# Replacements in a minibinder against a bacterial DUF4258 domain-containing protein

Target, a bacterial DUF4258 domain-containing protein: MSGGEAQGERRLRITEAHLHPHLRTRMHQRGLTLEEIERVMNEGWEAPDAKPGTWGRVLVFPYGREWEGQYFEEKEVRVYYKLTPEGIVLLTAIARYGKGFLRREE

Starting binder: MDEVFRELLRLAAEFFELYRELGPAATPQNVIFKAYLEYQVEELDEMRRRAKTPRARREFEAEARELIAFVKIEIELAKEDLRRANQ

Structure prediction before any mutation:
């Protein structure tokens, strides 16, 4: 398991408590929801580009909808985070809209 | 160093000092913001270094000012937390 986590709850819950208001504003601007972030954290694969001391996860979603008036087939969501004694701290989340995003599965 | 980025660093240092003074009295929100702010300052510093065009510099300044506004709020909350801890 990436991140080296020991046995414990295998499903993470991501709530408003995980989001600083600054990040929440950016999520809204990028079309991101807590449900998507939670899915990335639980179902995604490791993002190798995370900075030292941080971690990242990636998931590609079927989209089939419009974003800002343009149709896209897929949405790639990347979530970067850090572990602290208080739990997971979400640092940033990025959405890209398009098609043919690379997927990586174990 | 840009004047806006210098302002951000000054405010960040102020928050980190309050965080240090709080010590074990730091709230979960303080702990979370401390980690978040460290990351965001580094991200903005990288953005500043990459900003070579007037447009990129304006984008950097807008991002930095947005973060500055939140750091100011967090400083006031941390001051309140410190006052409460000293009762």
């Amino acid at each position: 398991m990436s991140g080296g986590e020991a046995q414990g709850e295998r499903r993470l819950r991501i709530t408003e408590a995980h989001l600083h208001p600054h990040l929440r504003t950016r999520m809204h601007q990028r079309g991101l929801t807590l449900e998507e972030i939670e899915r990335v954290m639980n179902e995604g694969w490791e993002a190798p580009d995370a900075k030292p001391g941080t971690w990242g996860r990636v998931l590609v979603f079927p989209y089939g909808r419009e974003w800002e008036g343009q149709y896209f087939e897929e949405k790639e969501v990347r979530v970067y985070y850090k572990l602290t004694p208080e739990g997971i701290v979400l640092l940033t989340a990025i959405a890209r809209y398009g098609k043919g995003f690379l997927r990586r599965e174990e | 160093m840009d004047e806006v980025f210098r302002e951000l660093l000054r405010l960040a240092a102020e928050f980190f000092e309050l965080y240090r003074e709080l010590g074990p009295a730091a709230t979960p929100q303080n702990v979370i913001f401390k980690a978040y702010l460290e990351y965001q300052v580094e991200e903005l510093d990288e953005m500043r270094r990459r900003a070579k065009t007037p447009r990129a510099r304006r984008e950097f300044e807008a991002e930095a000012r947005e973060l500055i506004a939140f750091v100011k709020i967090e400083i006031e909350l941390a001051k309140e937390d410190l006052r409460r801890a000293n009762q």

All structures and binding outcomes here are computed predictions, and none has been measured.

## Y36W

Is Y36W predicted to help binding, hurt it, or be neutral?

It hurts badly. In the starting binder, our first reference, Y36 on helix 2 nestles among target H20, H22, L23 and L91, hydrogen bonding to H22 and the L23 backbone. The variant has no reliable bound structure, perhaps because tryptophan is too bulky.

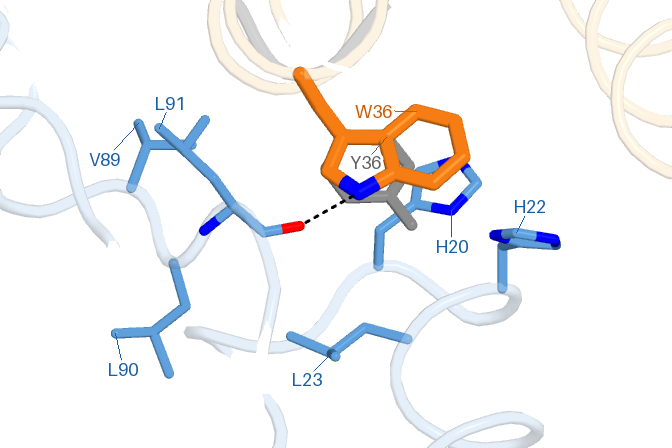
Y36W near target H20, H22, L23 and L91, with the old side chain gray, the new orange and target residues blue. These views use one predicted model apiece and draw its polar contacts as dashes; the text goes by what most predictions agree on, which may be fewer bonds.

## V31R/Y36Q

Would V31R/Y36Q tighten or loosen the modelled grip?

Loosen it greatly, leaving no dependable pose. Binder V31, on helix 2, rests against target E86 in the reference. Losing the well-packed tyrosine is a plausible cause, but neither replacement is isolated.

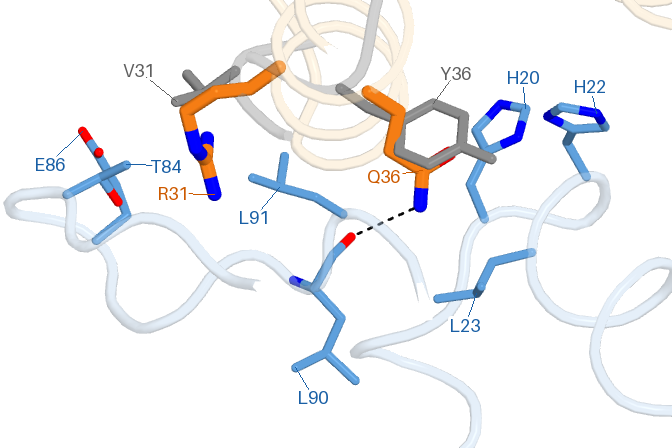
V31R/Y36Q with target H20, H22, L23, E86 and L91.

## E43Q/L67G

Does E43Q/L67G push predicted affinity up or down?

Far down, and the binder cannot be placed with confidence. Its E43 normally pairs with target K51, while L67 contacts target H22. Glutamine removes a charge, and glycine removes packing and may destabilize helix 3; either could contribute.

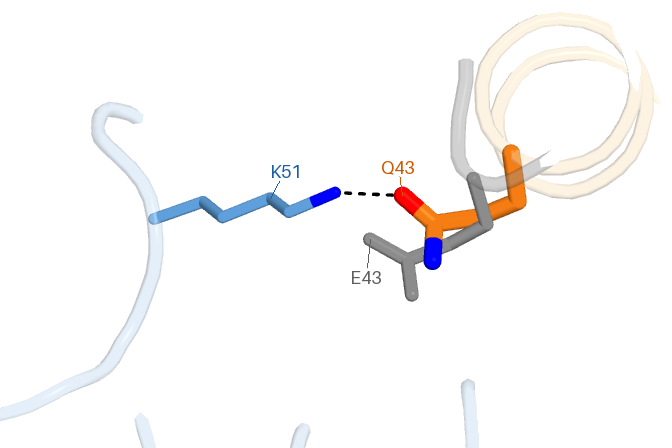
E43Q beside target K51.

## V31E/E63D

Is V31E/E63D expected to bind better, worse, or the same as the reference?

Better, and it becomes the reference. On helix 3, the shorter D63 keeps the salt bridge to target R26 and adds packing against it. Binder E31 trades valine's contact with target E86 for an apparently unfavorable meeting of like charges. D63 seems the likelier contributor, but the replacements are not tested separately.

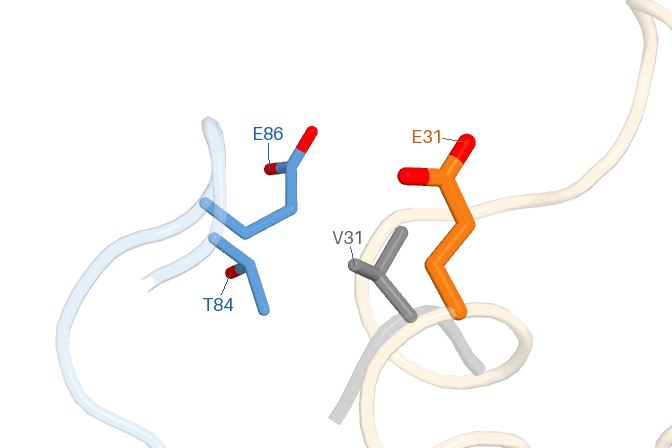
V31E near target T84 and E86.

## Y36M

Is computed binding lower or higher after Y36M?

Essentially the same, so the reference stays. Methionine retains packing against target H20 and L91 but loses tyrosine's hydrogen bonds. The binder shifts, giving up its salt bridges to target K51 while its A35 reaches L91 and its Y39 bonds to the K51 backbone, possibly compensating.

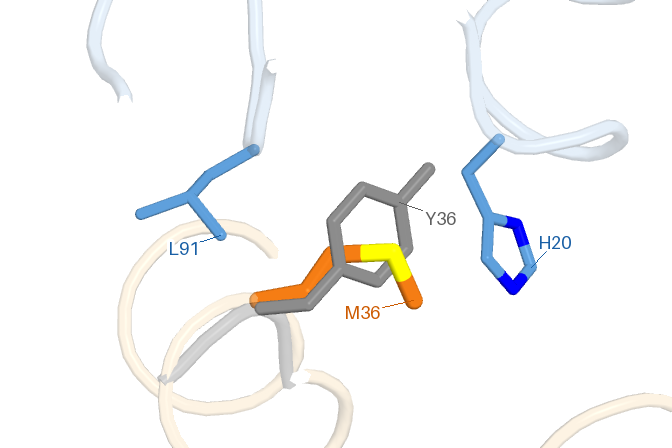
Y36M with target H20 and L91, the old binder overlaid on the new pose.

## D63A

Is D63A likely to hurt the modelled interaction?

Yes, it likely does. Alanine only grazes target R26, where aspartate offers packing and a salt bridge, and the binder moves. This suggests that the arginine favors an acidic partner here.

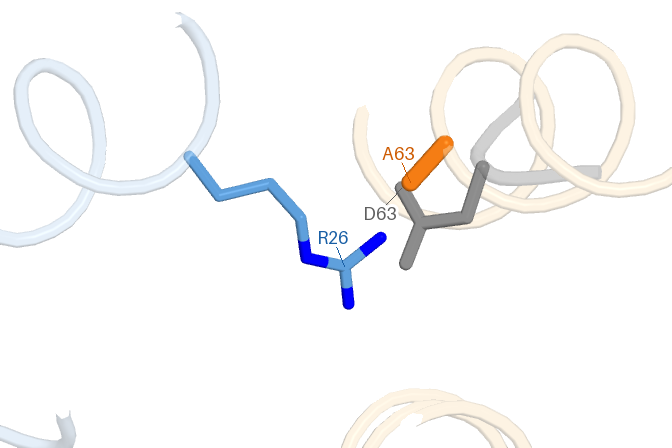
D63A beside target R26.

## I32L/F70N

How does I32L/F70N rate in prediction: helpful, harmful, or neutral?

About neutral, and it is not kept. Binder residue 32 stays against target V89 and exchanges E86 for K82. On helix 3, F70 covers target H20, P21 and H22, whereas asparagine contacts only H22 but hydrogen bonds to it. With the pose also shifting, gains may offset losses.

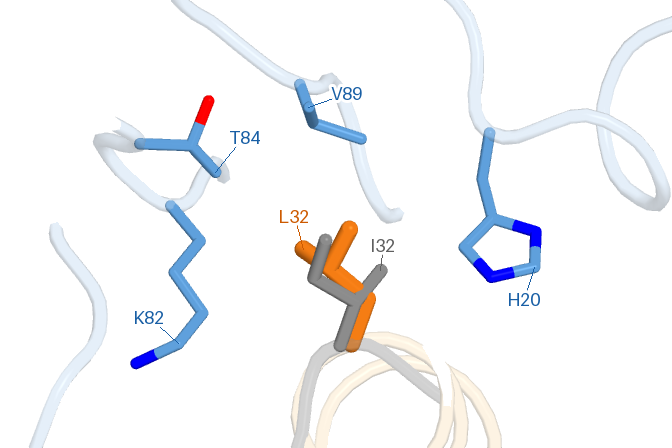
I32L with target H20, K82, T84 and V89, the old binder overlaid on the new pose.

## Q29R

Would Q29R tighten or loosen the predicted grip?

Tighten it, so R29 joins the reference. Neither glutamine nor arginine at this helix 2 position touches the target consistently, and the contacts do not explain the gain.

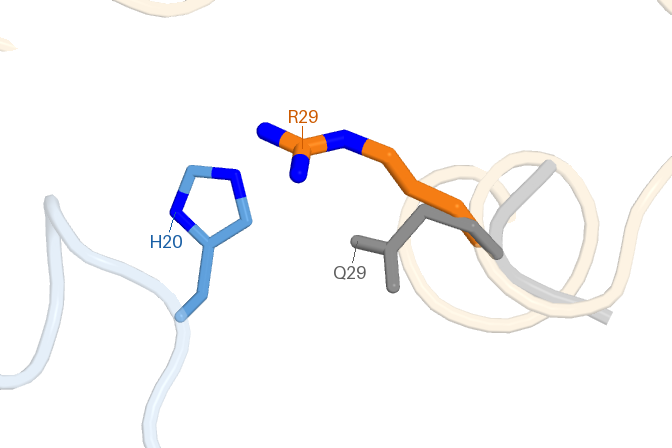
Q29R with target H20.

## Y39E

Does Y39E move expected affinity up or down?

Sharply down, with no trustworthy bound arrangement. Binder Y39, on helix 2, lies against target strand residues L91 and T92. A charged glutamate is probably a poor substitute for a broad ring on this partly nonpolar surface.

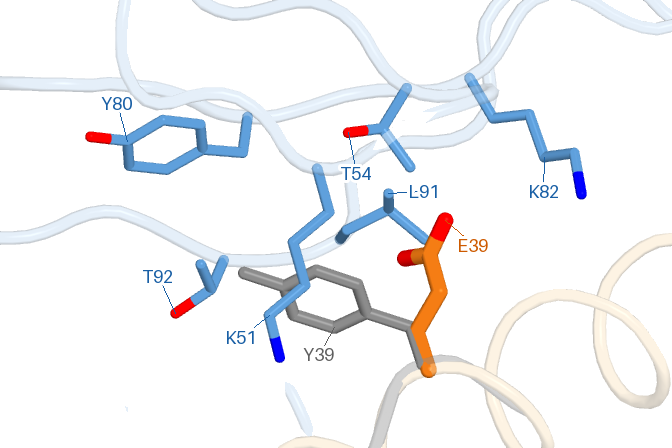
Y39E overlaid on the earlier pose, with target K51, Y80, L91 and T92.

## Q40T

Is Q40T predicted to bind better, worse, or the same as the reference?

Worse. Binder Q40 hydrogen bonds to the backbone of target L91. Threonine, probably too short to do so, merely brushes target R26 in a shifted pose.

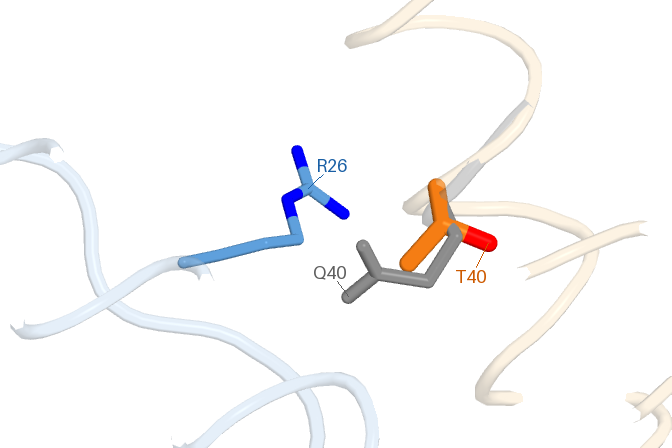
Q40T with target R26, the old binder overlaid on the new pose.

## Y36I

Is modelled binding lower or higher after Y36I?

Lower. Isoleucine contacts target H20 and L91 but loses H22 and L23. Methionine does likewise without penalty, so missing hydrogen bonds alone cannot explain this; the stiffer, branched side chain may adapt less well.

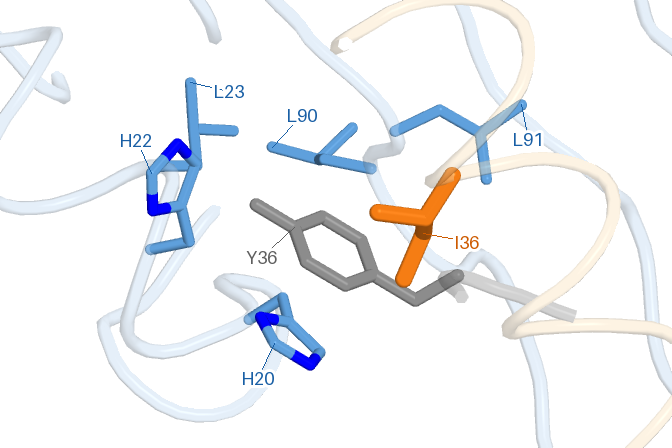
Y36I among target H20, H22, L23 and L91.

## A35H

Should we expect A35H to hurt the interaction?

No, it is predicted to help, and it is carried forward. Alanine on helix 2 scarcely reaches target K82 and L91. Histidine hydrogen bonds to K82 and fits against K82, T84 and V89, apparently filling unused space. Binder I32, E66 and E74 also gain contacts.

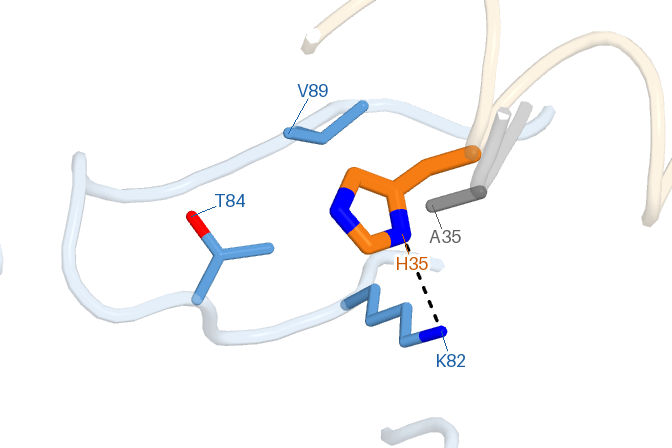
A35H with target K82, T84 and V89.

## F70L

Does F70L help computed binding, hurt it, or leave it alone?

It hurts greatly. Leucine keeps target H20 and H22 but loses P21, and the shifted binder loses its F33 contact with H20. The flat ring may seat this region better. Asparagine is tolerated earlier, though with its own hydrogen bond, alongside I32L and in a different reference.

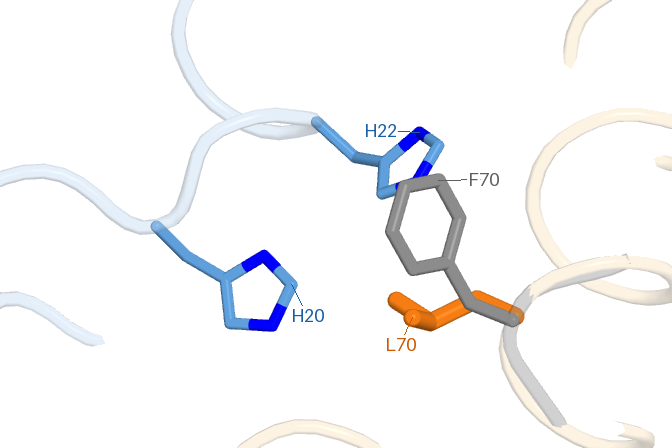
F70L with target H20 and H22, the old binder overlaid on the new pose.

## F33A

Would F33A tighten or loosen the expected grip?

Loosen it a great deal. Binder F33 leans on target H20, while alanine makes no lasting contact. The pose changes and binder H35 loses its hydrogen bond to target K82, suggesting that the ring helps position helix 2.

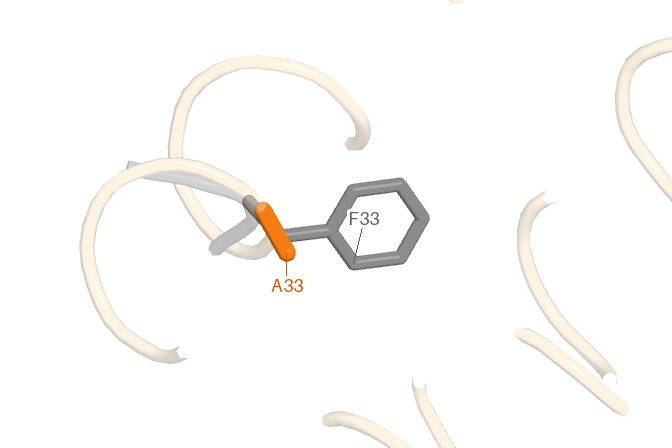
F33A, the old binder overlaid on the new pose, with no target residue near enough to draw.

## E74T

Does E74T send predicted affinity up or down?

Down. Binder E74, on helix 3, touches and hydrogen bonds to target H20; threonine seems too short, and the binder moves. That bond also disappears with Y36M at no net cost, so its value may depend on context.

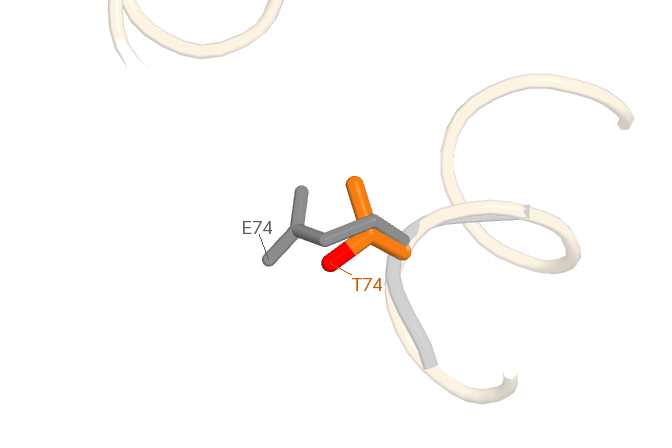
E74T, the old binder overlaid on the new pose, with no target residue near enough to draw.

## Y39A

Is Y39A better, worse, or the same as the reference in modelled binding?

Much worse. Alanine hardly meets target L91 and loses T92, and the displaced binder drops its salt bridges to target K51. Together with Y39E, this step suggests that losing the ring is costly even when no charge is introduced.

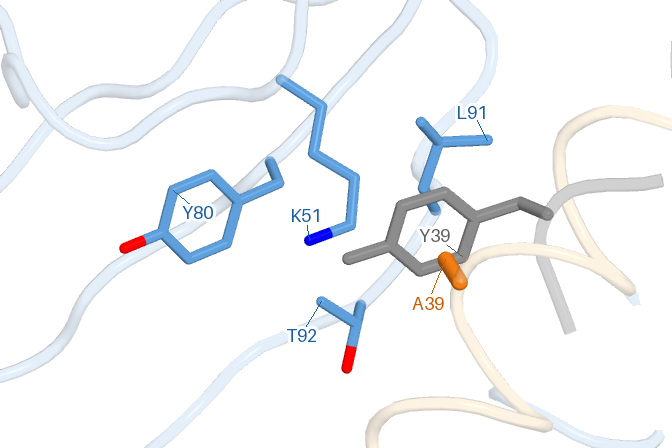
Y39A with target K51, Y80, L91 and T92.

## E66D

Is predicted binding lower or higher after E66D?

Neither, essentially, so E66 stays. On helix 3, aspartate keeps the hydrogen bond to target H22 but loses packing there, the bond to Q29 and the salt bridge to R26. A salt bridge gained between binder E38 and target K82 may compensate.

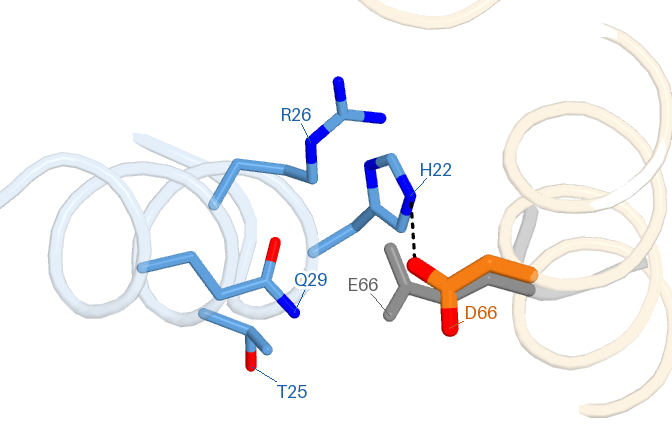
E66D with target H22, T25, R26 and Q29.

## Q40L/E46Y

Is Q40L/E46Y likely to hurt the computed interaction?

Yes, severely. Leucine rests against target R26 but cannot make glutamine's hydrogen bond to the L91 backbone. Tyrosine forfeits the salt bridge to target K51 and finds no stable partner, and the pose shifts. Q40T suggests that position 40 matters, but this step cannot divide the blame.

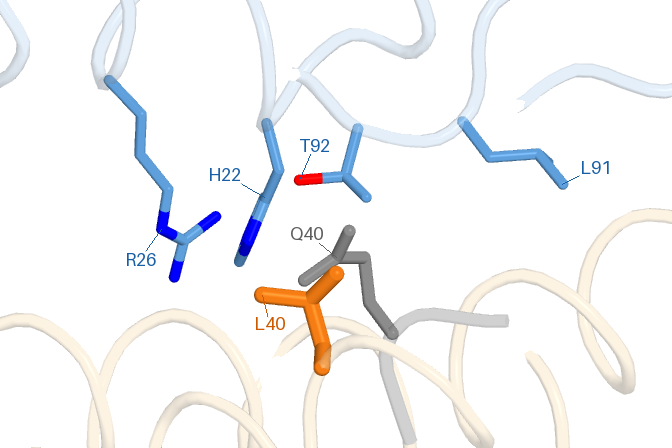
Q40L with target H22, R26, L91 and T92.

## Y36S

Is Y36S predicted to be helpful, harmful, or neutral?

Very harmful. Of tyrosine's partners on the target, serine keeps only H20, and the shifted binder loses contacts from I32, F33 and H35. Serine is probably too small and polar to fill the site.

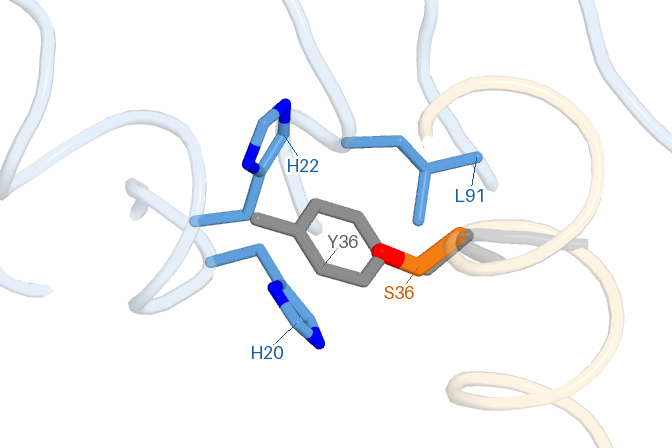
Y36S with target H20, H22 and L91, the old binder overlaid on the new pose.

## Q29R/V31E/A35H/E63D

Which design ranks best overall?

The one carrying these replacements, which is predicted to bind far better than the start and has a confidently modelled interface.

Final binder: MDEVFRELLRLAAEFFELYRELGPAATPRNEIFKHYLEYQVEELDEMRRRAKTPRARREFEADARELIAFVKIEIELAKEDLRRANQ

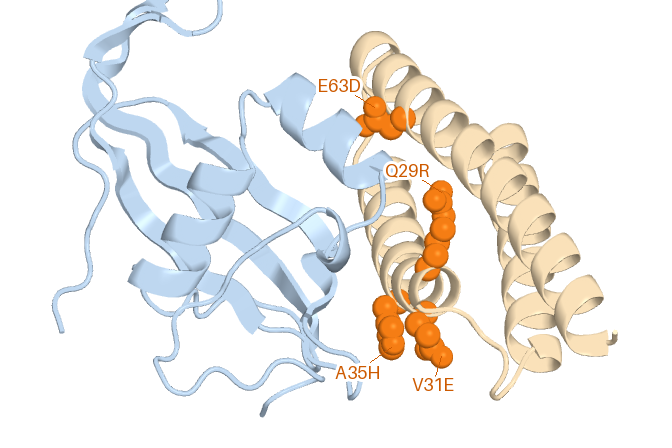
The whole final complex, with the target pale blue, the binder pale orange and side chains changed from the start as orange spheres.

What does this target want from a binder?

The predictions favor large side chains over target H20 to L23 and the strand bearing L91 and T92: binder F33, Y36 and Y39 on helix 2, and F70 on helix 3. Position 36 appears sensitive to shape, since only methionine matches tyrosine among the alternatives tried.

Around this core, they favor polar groups that reach their partners: binder H35 for target K82, Q40 for the L91 backbone, an acid at 63 for R26, and E74 for H20. Binder R29 is favored for unexplained reasons, E31 is never assessed alone, and position 66 accepts either acid.

They argue against shrinking binder 33, 39 or 63 to alanine, placing glutamate at 39 or leucine at 70, shortening 40 or 74 to threonine, and putting tryptophan, isoleucine or serine at 36.